# Side-chain substitutions in a minibinder against a DUF3240 protein

The target was a DUF3240 domain-containing protein from Pseudomonadota, possibly represented here by a single domain. Its binding site comprised an exposed β-strand edge, a neighbouring helix bearing acidic and hydrophobic residues, and the adjoining sheet face.

Target sequence: MADFPSNLVCLHLLCPALTEERVLDALLAVGEAGVFTSSPASGHGYGHGALSTQDQVSGRSDAAVVQVLVAHDQLDALLTRLQPELVRTGARYWATPVVRQGEFK

Starting 82-residue minibinder: SEDEDIIVKAYLREKTEDGKRVYDFIIGVSGKNMTEEEAKAEAEKHEDELEAKAKEFMKILGISEDVKLLPRIKVRKRKKKN

The predicted pose of the binder on its target:
Amino acid sequence: MADFPSNLVCLHLLCPALTEERVLDALLAVGEAGVFTSSPASGHGYGHGALSTQDQVSGRSDAAVVQVLVAHDQLDALLTRLQPELVRTGARYWATPVVRQGEFK
Amino acid sequence: SEDEDIIVKAYLREKTEDGKRVYDFIIGVSGKNMTEEEAKAEAEKHEDELEAKAKEFMKILGISEDVKLLPRIKVRKRKKKN
């Protein structure tokens, strides 16, 4: 077992699907962020008038969740850099600490 | 500085293909006045490093190492203030 303490946080961004590409593009432009991921998410009622009749019947989410690993001391700088790019997108965010990480071999 | 730096980053975008979960592996290149050809060359310089970082991130997220990564290069022009 190999693990160690971590100074990383995971920034989560929950956004309407229509704005996902804008979120990804903003993250590509910021030098502080490392690799990040995007996944479809379930979120009924997210966004203003975002669901079509077809989406409502299916019950599927029209949202995406983006996860970004970033050093804890770089989180504020990252958020500051993202603000002008993501204003009025409806994206929500929160950060969780990565207290420890490792791999069971 | 922002105006002089080339930024090369990558992300994984989850999607479903034929009922199976796969990931696009997108390498984004941002720089001023870059042609598409220049951006591809810059992305290739970093591809191995970025793939290794993506695989580490996949491990943290519990994504199987067997999941196929579909490489893509995305050119993004960074606007310059006048």
């Amino acid at each position: 077992m190999a693990d160690f303490p971590s100074n990383l946080v995971c920034l989560h961004l929950l956004c309407p699907a229509l704005t996902e590409e804008r979120v990804l593009d903003a993250l590509l432009a910021v030098g502080e962020a490392g690799v990040f991921t995007s996944s479809p998410a379930s979120g009924h009622g997210y966004g203003h008038g975002a669901l079509s009749t077809q989406d409502q019947v299916s019950g599927r989410s029209d949202a995406a969740v983006v996860q970004v690993l970033v050093a804890h001391d770089q989180l504020d700088a990252l958020l500051t850099r993202l603000q002008p790019e993501l204003v009025r997108t409806g994206a929500r965010y929160w950060a969780t600490p990565v207290v420890r990480q490792g791999e069971f071999k | 500085s922002e105006d002089e730096d080339i930024i090369v980053k990558a992300y994984l975008r989850e999607k479903t293909e034929d009922g199976k979960r796969v990931y696009d592996f997108i390498i984004g290149v941002s720089g001023k006045n870059m042609t598409e050809e220049e951006a591809k060359a810059e992305a290739e310089k970093h591809e191995d490093e970025l793939e290794a970082k993506a695989k580490e991130f996949m491990k943290i997220l519990g994504i199987s190492e067997d999941v196929k990564l579909l490489p893509r290069i995305k050119v993004r022009k960074r606007k310059k203030k006048n």

The binder's first strand paired with the target's edge at Phe36 and Ser38. Its first helix lay over the sheet face, and its third strand approached the target helix. All structures and outcomes described here were predicted computationally, and none was measured experimentally. Each candidate carried script-selected substitutions and was compared with its parent, the best design so far, termed the reference.

## The target helix and the sheet face

Candidate 1, E2T/A54K/K74H, was a far poorer predicted binder. In the binder's third strand, Lys74 had formed salt bridges with target Glu21 and Asp25, which a mostly neutral histidine would be unlikely to maintain. Binder Ala54, in the helix, had grazed target Val35, while loop residue Glu2 had no stable contact. The candidate could not be placed reliably on the target, and no single substitution could be blamed.

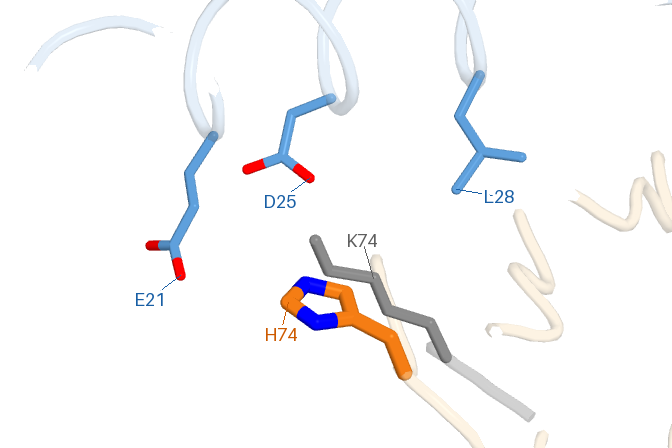
K74H near target Glu21, Asp25 and Leu28, with the old side chain gray, the new one orange and target residues blue. In every panel, a dashed line is a polar contact in that particular model; some don't hold up in repeat predictions, and the text doesn't count them.

Candidate 2, K53F/A54G/R76V, was predicted to impair binding severely. Third-strand Arg76 had rested against target Asp25 and hydrogen-bonded to its backbone, while binder Lys53 and Ala54 had only brushed target Val35. Valine cannot supply that side-chain bond, and glycine tends to destabilize helices, but without a dependable model of the complex both explanations remained tentative.

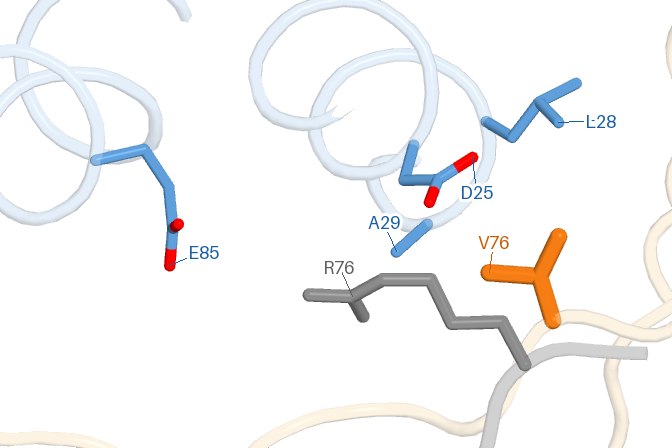
R76V near target Asp25, Leu28, Ala29 and Glu85.

Candidate 3, I7A, left predicted binding essentially unchanged. Shortening this first-strand side chain removed its contact with target Gly31, while binder Lys9 gained hydrogen bonds to the backbone of target Leu28 and Gly31. The isoleucine contact appeared dispensable or readily compensated, and the starting design remained the reference.

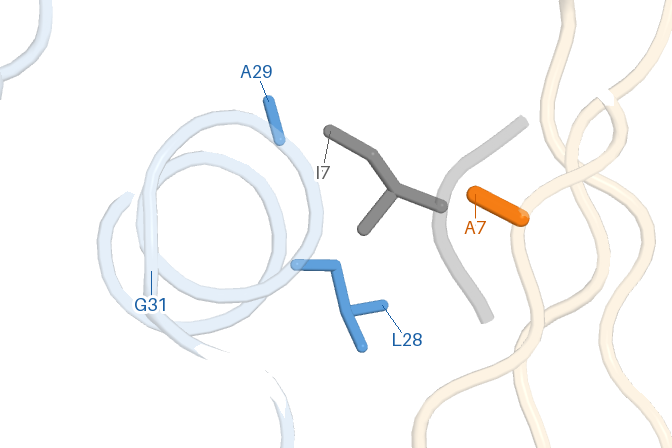
I7A near target Leu28, Ala29 and Gly31.

Candidate 4, F57M/R78I, was a better predicted binder and became the reference. In the binder helix, Met57 retained phenylalanine's contacts with target Val35, Phe36, Thr37 and Leu69, but not Gln67. Third-strand Ile78 reached target Leu28, whereas arginine had lacked a stable partner. Binder Ala10 also gained a main-chain hydrogen bond with target Phe36, and binder Leu61 lost contact with target Thr37. A flexible methionine may have eased strand pairing, or the added hydrophobic contact may have helped; the two were not separated.

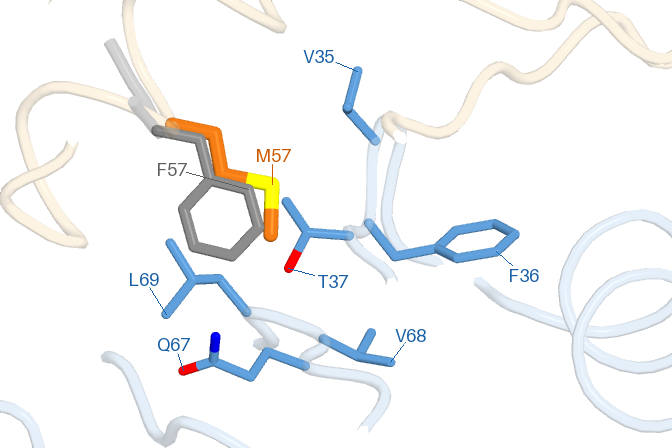
F57M among target Val35, Phe36, Thr37, Gln67 and Leu69.

## The end of the target helix and its acidic flank

Candidate 5, K9N, was predicted to improve binding greatly and was carried forward. In the reference, first-strand Lys9 had contacted target Leu28 and hydrogen-bonded to the Gly31 backbone. Asn9 instead bonded to the backbone of target Leu27, Leu28, Val30 and Gly34 and nestled against Leu28 and Gly34. Binder Ile7 and Lys53 gained contacts with target Ala29 and Val35, respectively. Helix ends expose unpaired backbone groups, and a short amide that both donates and accepts hydrogen bonds probably matched these better than a long, mobile lysine.

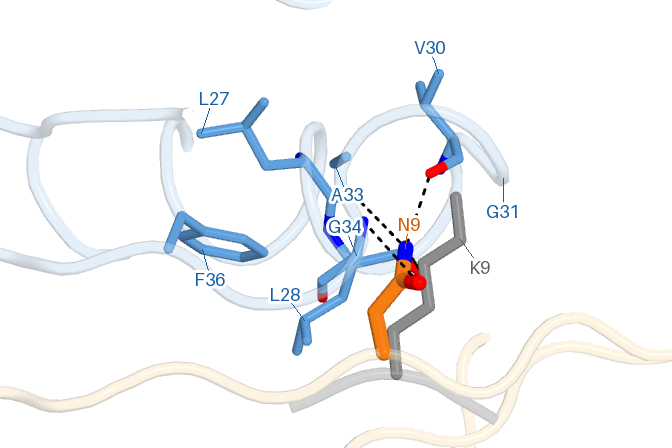
K9N beside target Leu27, Leu28, Val30, Gly31 and Gly34.

With N9R/R13M, candidate 6 was a much poorer predicted binder. Arg9 touched target Leu28 and Gly31 and bonded to the Gly31 backbone, resembling the earlier lysine and forfeiting the asparagine network. Further along the binder strand, Met13 lost arginine's salt bridge to target Glu21 and only skimmed the surface. Binder Lys53 also left target Val35. Given candidate 5, loss of the network was a likely cause, although both substitutions could have contributed.

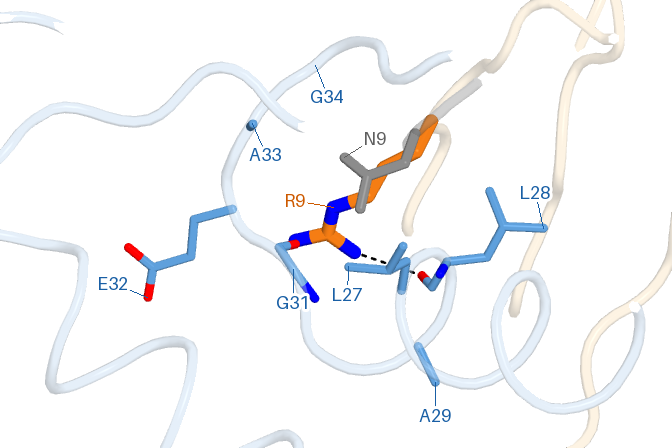
N9R beside target Leu27, Leu28, Gly31 and Gly34.

Candidate 7, R13K/E36M/R76K, was predicted to improve binding, and all three substitutions entered the reference. The salt bridge from binder position 13 moved from target Glu21 to Glu20. Binder Lys76 barely reached target Asp25, whereas arginine had formed a salt bridge there and contacted Leu28. Position 36, in the binder helix, had no persistent target contact before or after. These contacts did not explain the gain.

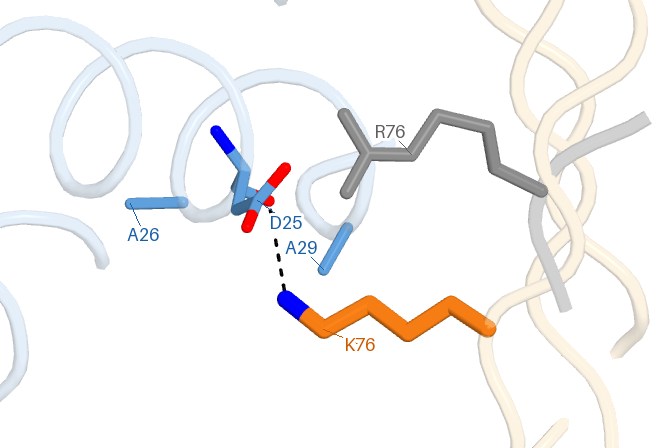
R76K near target Asp25, Ala26 and Ala29, with the old binder superimposed on the new pose.

## The sheet face and neighbouring salt bridges

Candidate 8, K53E/M57R, was a poorer predicted binder. In the binder helix, Arg57 kept contact with target Val35 and Leu69 and bonded to the Leu69 backbone, but lost methionine's contacts with Phe36 and Thr37. Binder Glu53 added a bond to the target Val35 backbone, and binder Lys59 paired with target Glu103. However, binder Asn9 lost its bonds to target Leu27 and Leu28, as did Ala10 to target Gly34, suggesting that the helix changes had disturbed the seating of the first strand.

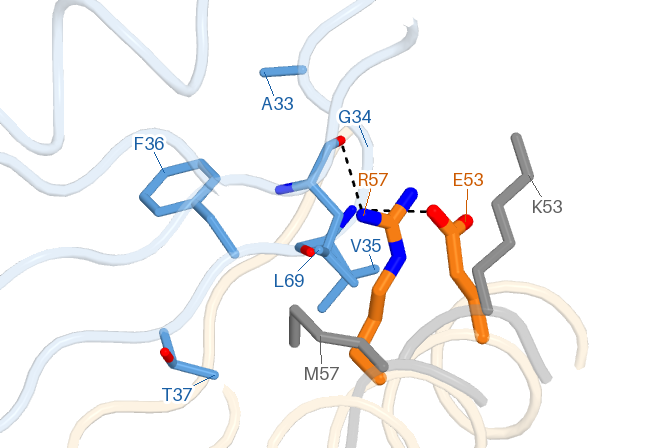
K53E/M57R near target Val35, Phe36, Thr37 and Leu69.

Candidate 9, K53E/M57R/K74I, was also predicted to impair binding. Binder Glu53 and Arg57 both hydrogen-bonded to the target backbone, but position 57 retained packing only against target Leu69. Binder Ile74 lost lysine's salt bridges to target Glu21 and Asp25 and found no replacement. Because the other two substitutions were already unfavorable together, the cost of losing those bridges was unclear.

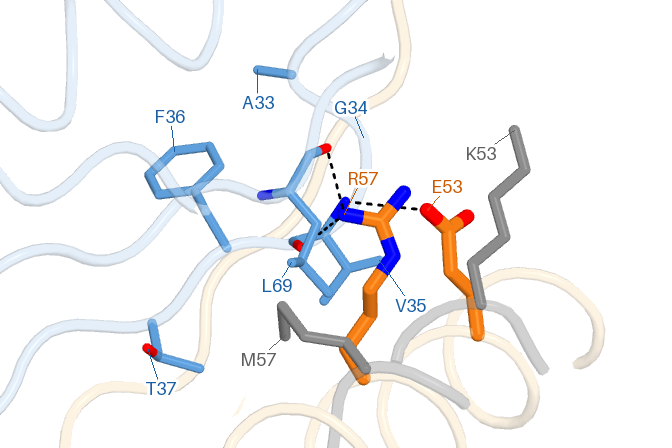
K53E/M57R in candidate 9, with target Gly34, Val35, Thr37 and Leu69.

K53E alone, in candidate 10, made no appreciable difference to predicted binding and was not retained. Glutamate lay against target Val35 as lysine had, and binder Lys81 gained a salt bridge with target Glu85. Tolerance of this charge reversal pointed to M57R as the main liability in the preceding two candidates.

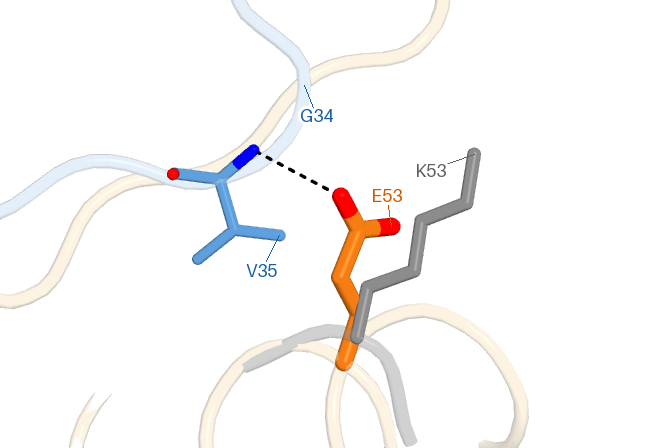
K53E beside target Gly34 and Val35.

Candidate 11, K13M, was neither a better nor a poorer predicted binder, and the reference stood. Methionine replaced the salt bridge to target Glu20 with simple packing against that residue, while binder Ile78 gained contact with target Asp25. A charge at position 13 thus appeared optional, which further implicated N9R in candidate 6.

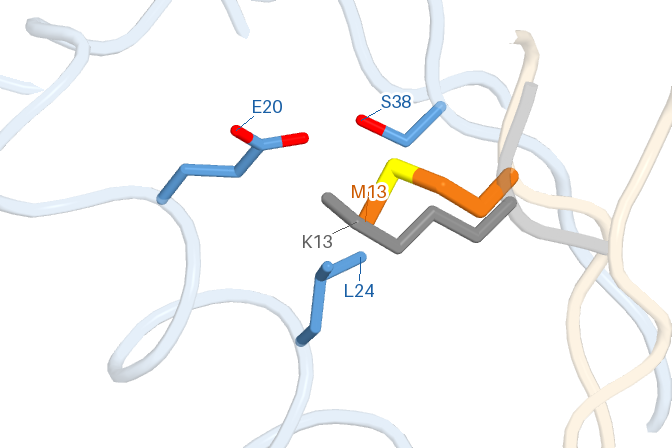
K13M near target Glu20, Leu24 and Ser38.

In candidate 12, M57R/R72N was predicted to impair binding. Binder Arg57 bonded to the backbone of target Val35 and Gln67 and lay against Gln67 and Leu69, giving up methionine's packing along Val35, Phe36 and Thr37. Binder Ile60 lost contact with target Gln101, among other nearby shifts. Third-strand position 72 had no stable target contact in either form. The likeliest reading was that arginine's polar bonds did not compensate for placing a charge on a largely nonpolar patch.

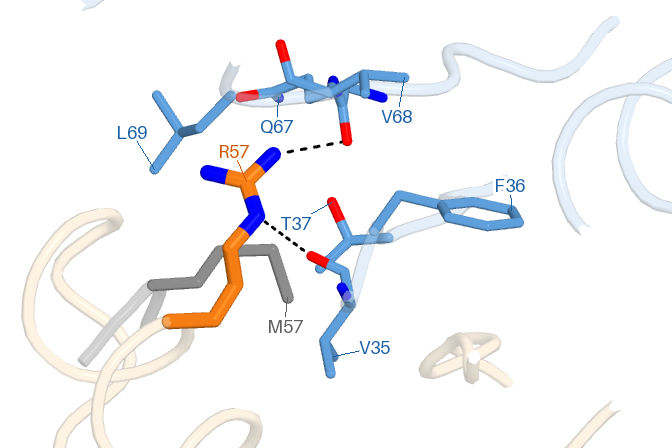
M57R among target Val35, Phe36, Thr37, Gln67 and Leu69.

Predicted binding was about the same for candidate 13, A54L, which was not carried forward. Leucine turned a marginal contact between this helix position and target Val35 into a steady one, and binder Lys13 gained a salt bridge with target Glu21. There appeared to be room for hydrophobic bulk here, but little benefit from it.

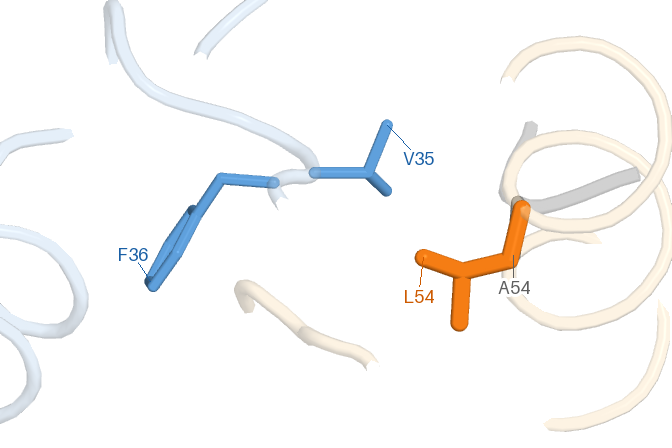
A54L beside target Val35 and Phe36.

## The paired strands and their surroundings

Candidate 14, Y11W, was a far poorer predicted binder. First-strand Tyr11 had occupied a hydrophobic patch formed by target Leu24, Leu28 and Phe36. Tryptophan kept those partners and added packing and a hydrogen bond with target Ser38, while binder Lys13 lost its bridge to target Glu20. The contacts did not readily explain so large a decline, since candidate 11 had tolerated losing that bridge. The larger ring may have fitted poorly between the target's helix and strand.

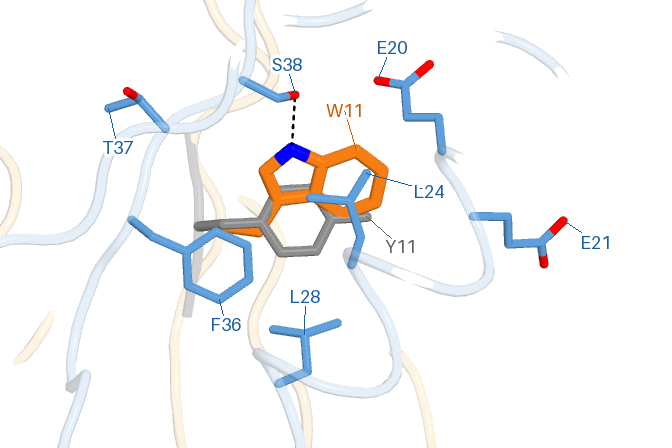
Y11W among target Glu20, Leu24, Leu28, Phe36 and Ser38.

Candidate 15, K53E/M57R/K59A, was predicted to impair binding. Binder Arg57 again lacked the contacts with target Phe36 and Thr37, although Glu53 bonded to the target Val35 backbone. Binder Asn9 lost its bonds to target Leu27 and Leu28, and Ile7 left target Gly31. Helix position 59 made no stable contact as lysine or alanine, and removing its charge did not offset the other changes.

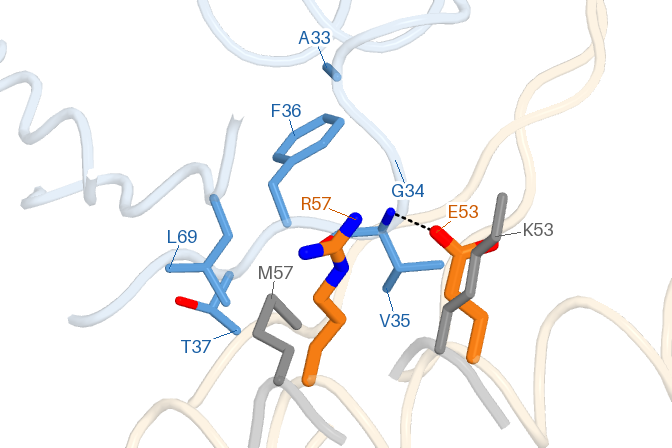
K53E/M57R in candidate 15, with target Val35, Phe36, Thr37 and Leu69.

L12K/K74R made candidate 16 a much poorer predicted binder. First-strand Lys12 preserved the main-chain bonds to target Phe36 and Ser38 but lost leucine's contact with Thr37. Binder Arg74 kept the salt bridge to target Glu21 but not that to Asp25, and binder Lys53 and Ile60 lost contact with target Val35 and Gln101, respectively. Strand pairing alone therefore seemed insufficient, although the effects of the two substitutions could not be distinguished.

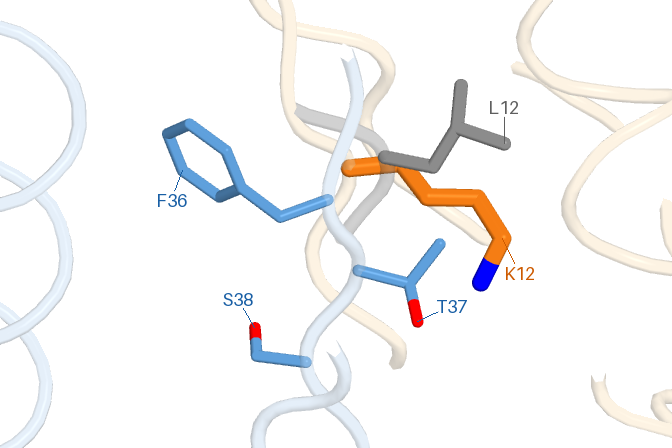
L12K opposite target Phe36, Thr37 and Ser38.

Candidate 17, S30V/K53E/M57R, was predicted to impair binding sharply. No reliable bound arrangement emerged, so its contacts were unknown. Ser30, in the binder's second strand, had lightly touched target Leu28 and Ala29. The decline exceeded that for K53E/M57R alone, suggesting that a branched valine near the target helix added a penalty, at least in this combination.

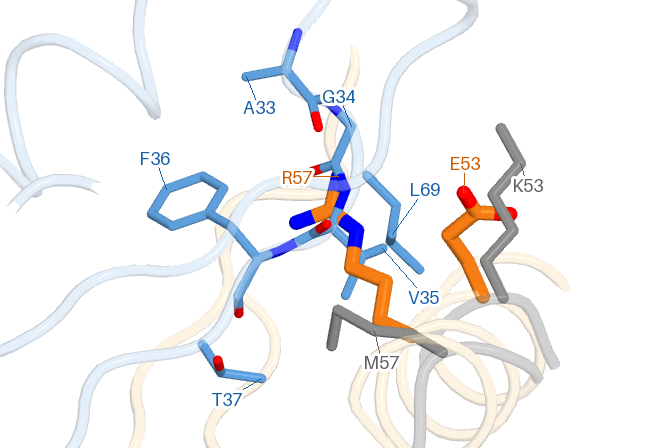
K53E/M57R near target Val35, Phe36, Thr37 and Leu69, with candidate 17 superimposed on the reference pose.

Candidate 18, Y11F, was a comparable predicted binder and did not replace the reference. Phenylalanine reproduced tyrosine's contacts with target Leu24, Leu28 and Phe36. Together with Y11W, this suggested that ring size and shape mattered more here than the hydroxyl group.

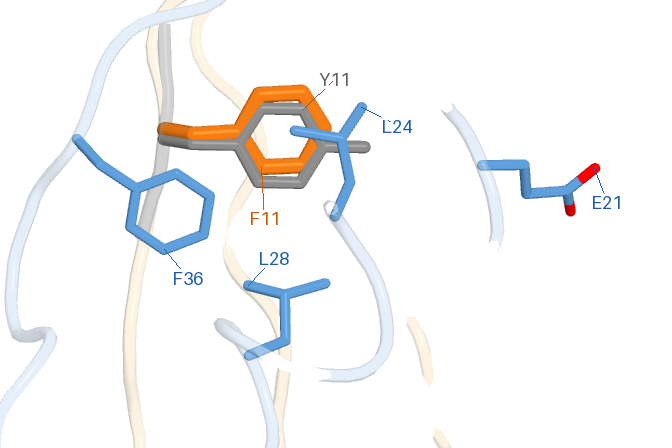
Y11F among target Glu21, Leu24, Leu28 and Phe36.

Candidate 19, N9I/L12I/S30F, was a far poorer predicted binder. Its position on the target could not be modelled with confidence. Isoleucine cannot make the side-chain hydrogen bonds that binder Asn9 had formed with target Leu27, Leu28 and Val30. Altered branching at binder position 12, beside target Thr37, or added bulk at position 30, near target Leu28 and Ala29, may also have contributed.

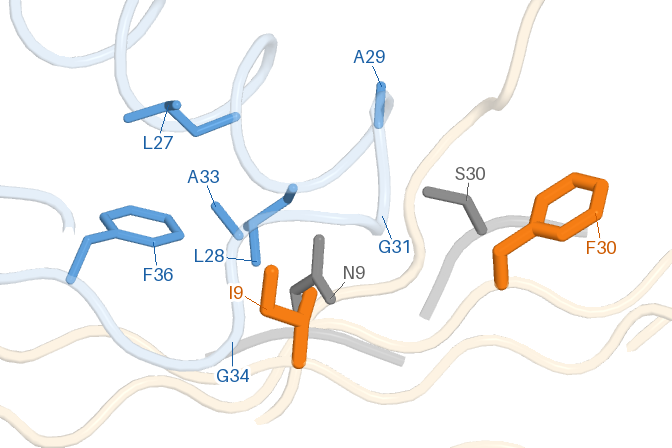
N9I/S30F near target Leu27, Leu28, Ala29, Gly31 and Gly34.

## The interface as a whole

Candidate 7 was the best design overall and a far better predicted binder than the starting sequence. It carried K9N/R13K/E36M/F57M/R76K/R78I, and its interface was modelled with confidence.

Final sequence: SEDEDIIVNAYLKEKTEDGKRVYDFIIGVSGKNMTMEEAKAEAEKHEDELEAKAKEMMKILGISEDVKLLPRIKVKKIKKKN

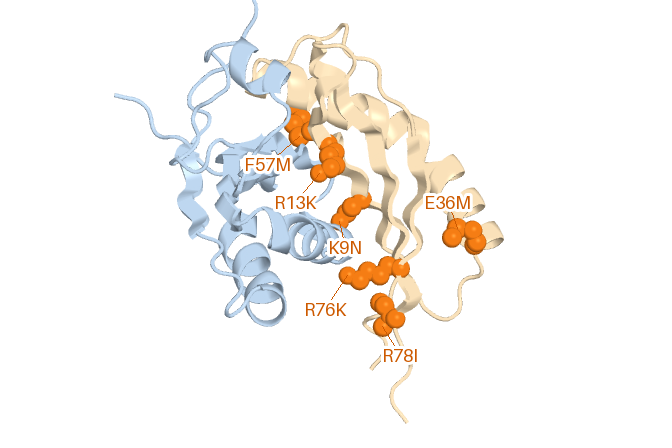
The final complex, with the target pale blue, the binder pale orange and side chains differing from the start shown as orange spheres.

The predictions favored a binder strand whose backbone at positions 10, 12 and 14 paired with target Gly34, Phe36 and Ser38. On that strand, they favored asparagine at position 9 to bond with the backbone at the end of the target helix, and tyrosine or phenylalanine at 11 to cover target Leu24, Leu28 and Phe36. On the sheet face, they favored hydrophobic binder residues: Leu12 against target Thr37, and Met57 over target Val35, Phe36, Thr37 and Leu69, flanked by binder Ile60 and Leu61. Binder Lys74 complemented target Glu21 and Asp25; every candidate that replaced it was a poorer predicted binder, though none changed it alone.

Binder positions 7, 13, 53 and 54 tolerated the single substitutions tried. The predictions disfavored tryptophan at 11 and arginine at 57 and, on less direct evidence, arginine or isoleucine at 9, lysine at 12 and larger residues at 30. Across the site, they favored side chains matched in size and polarity to the local surface over those that merely added contacts.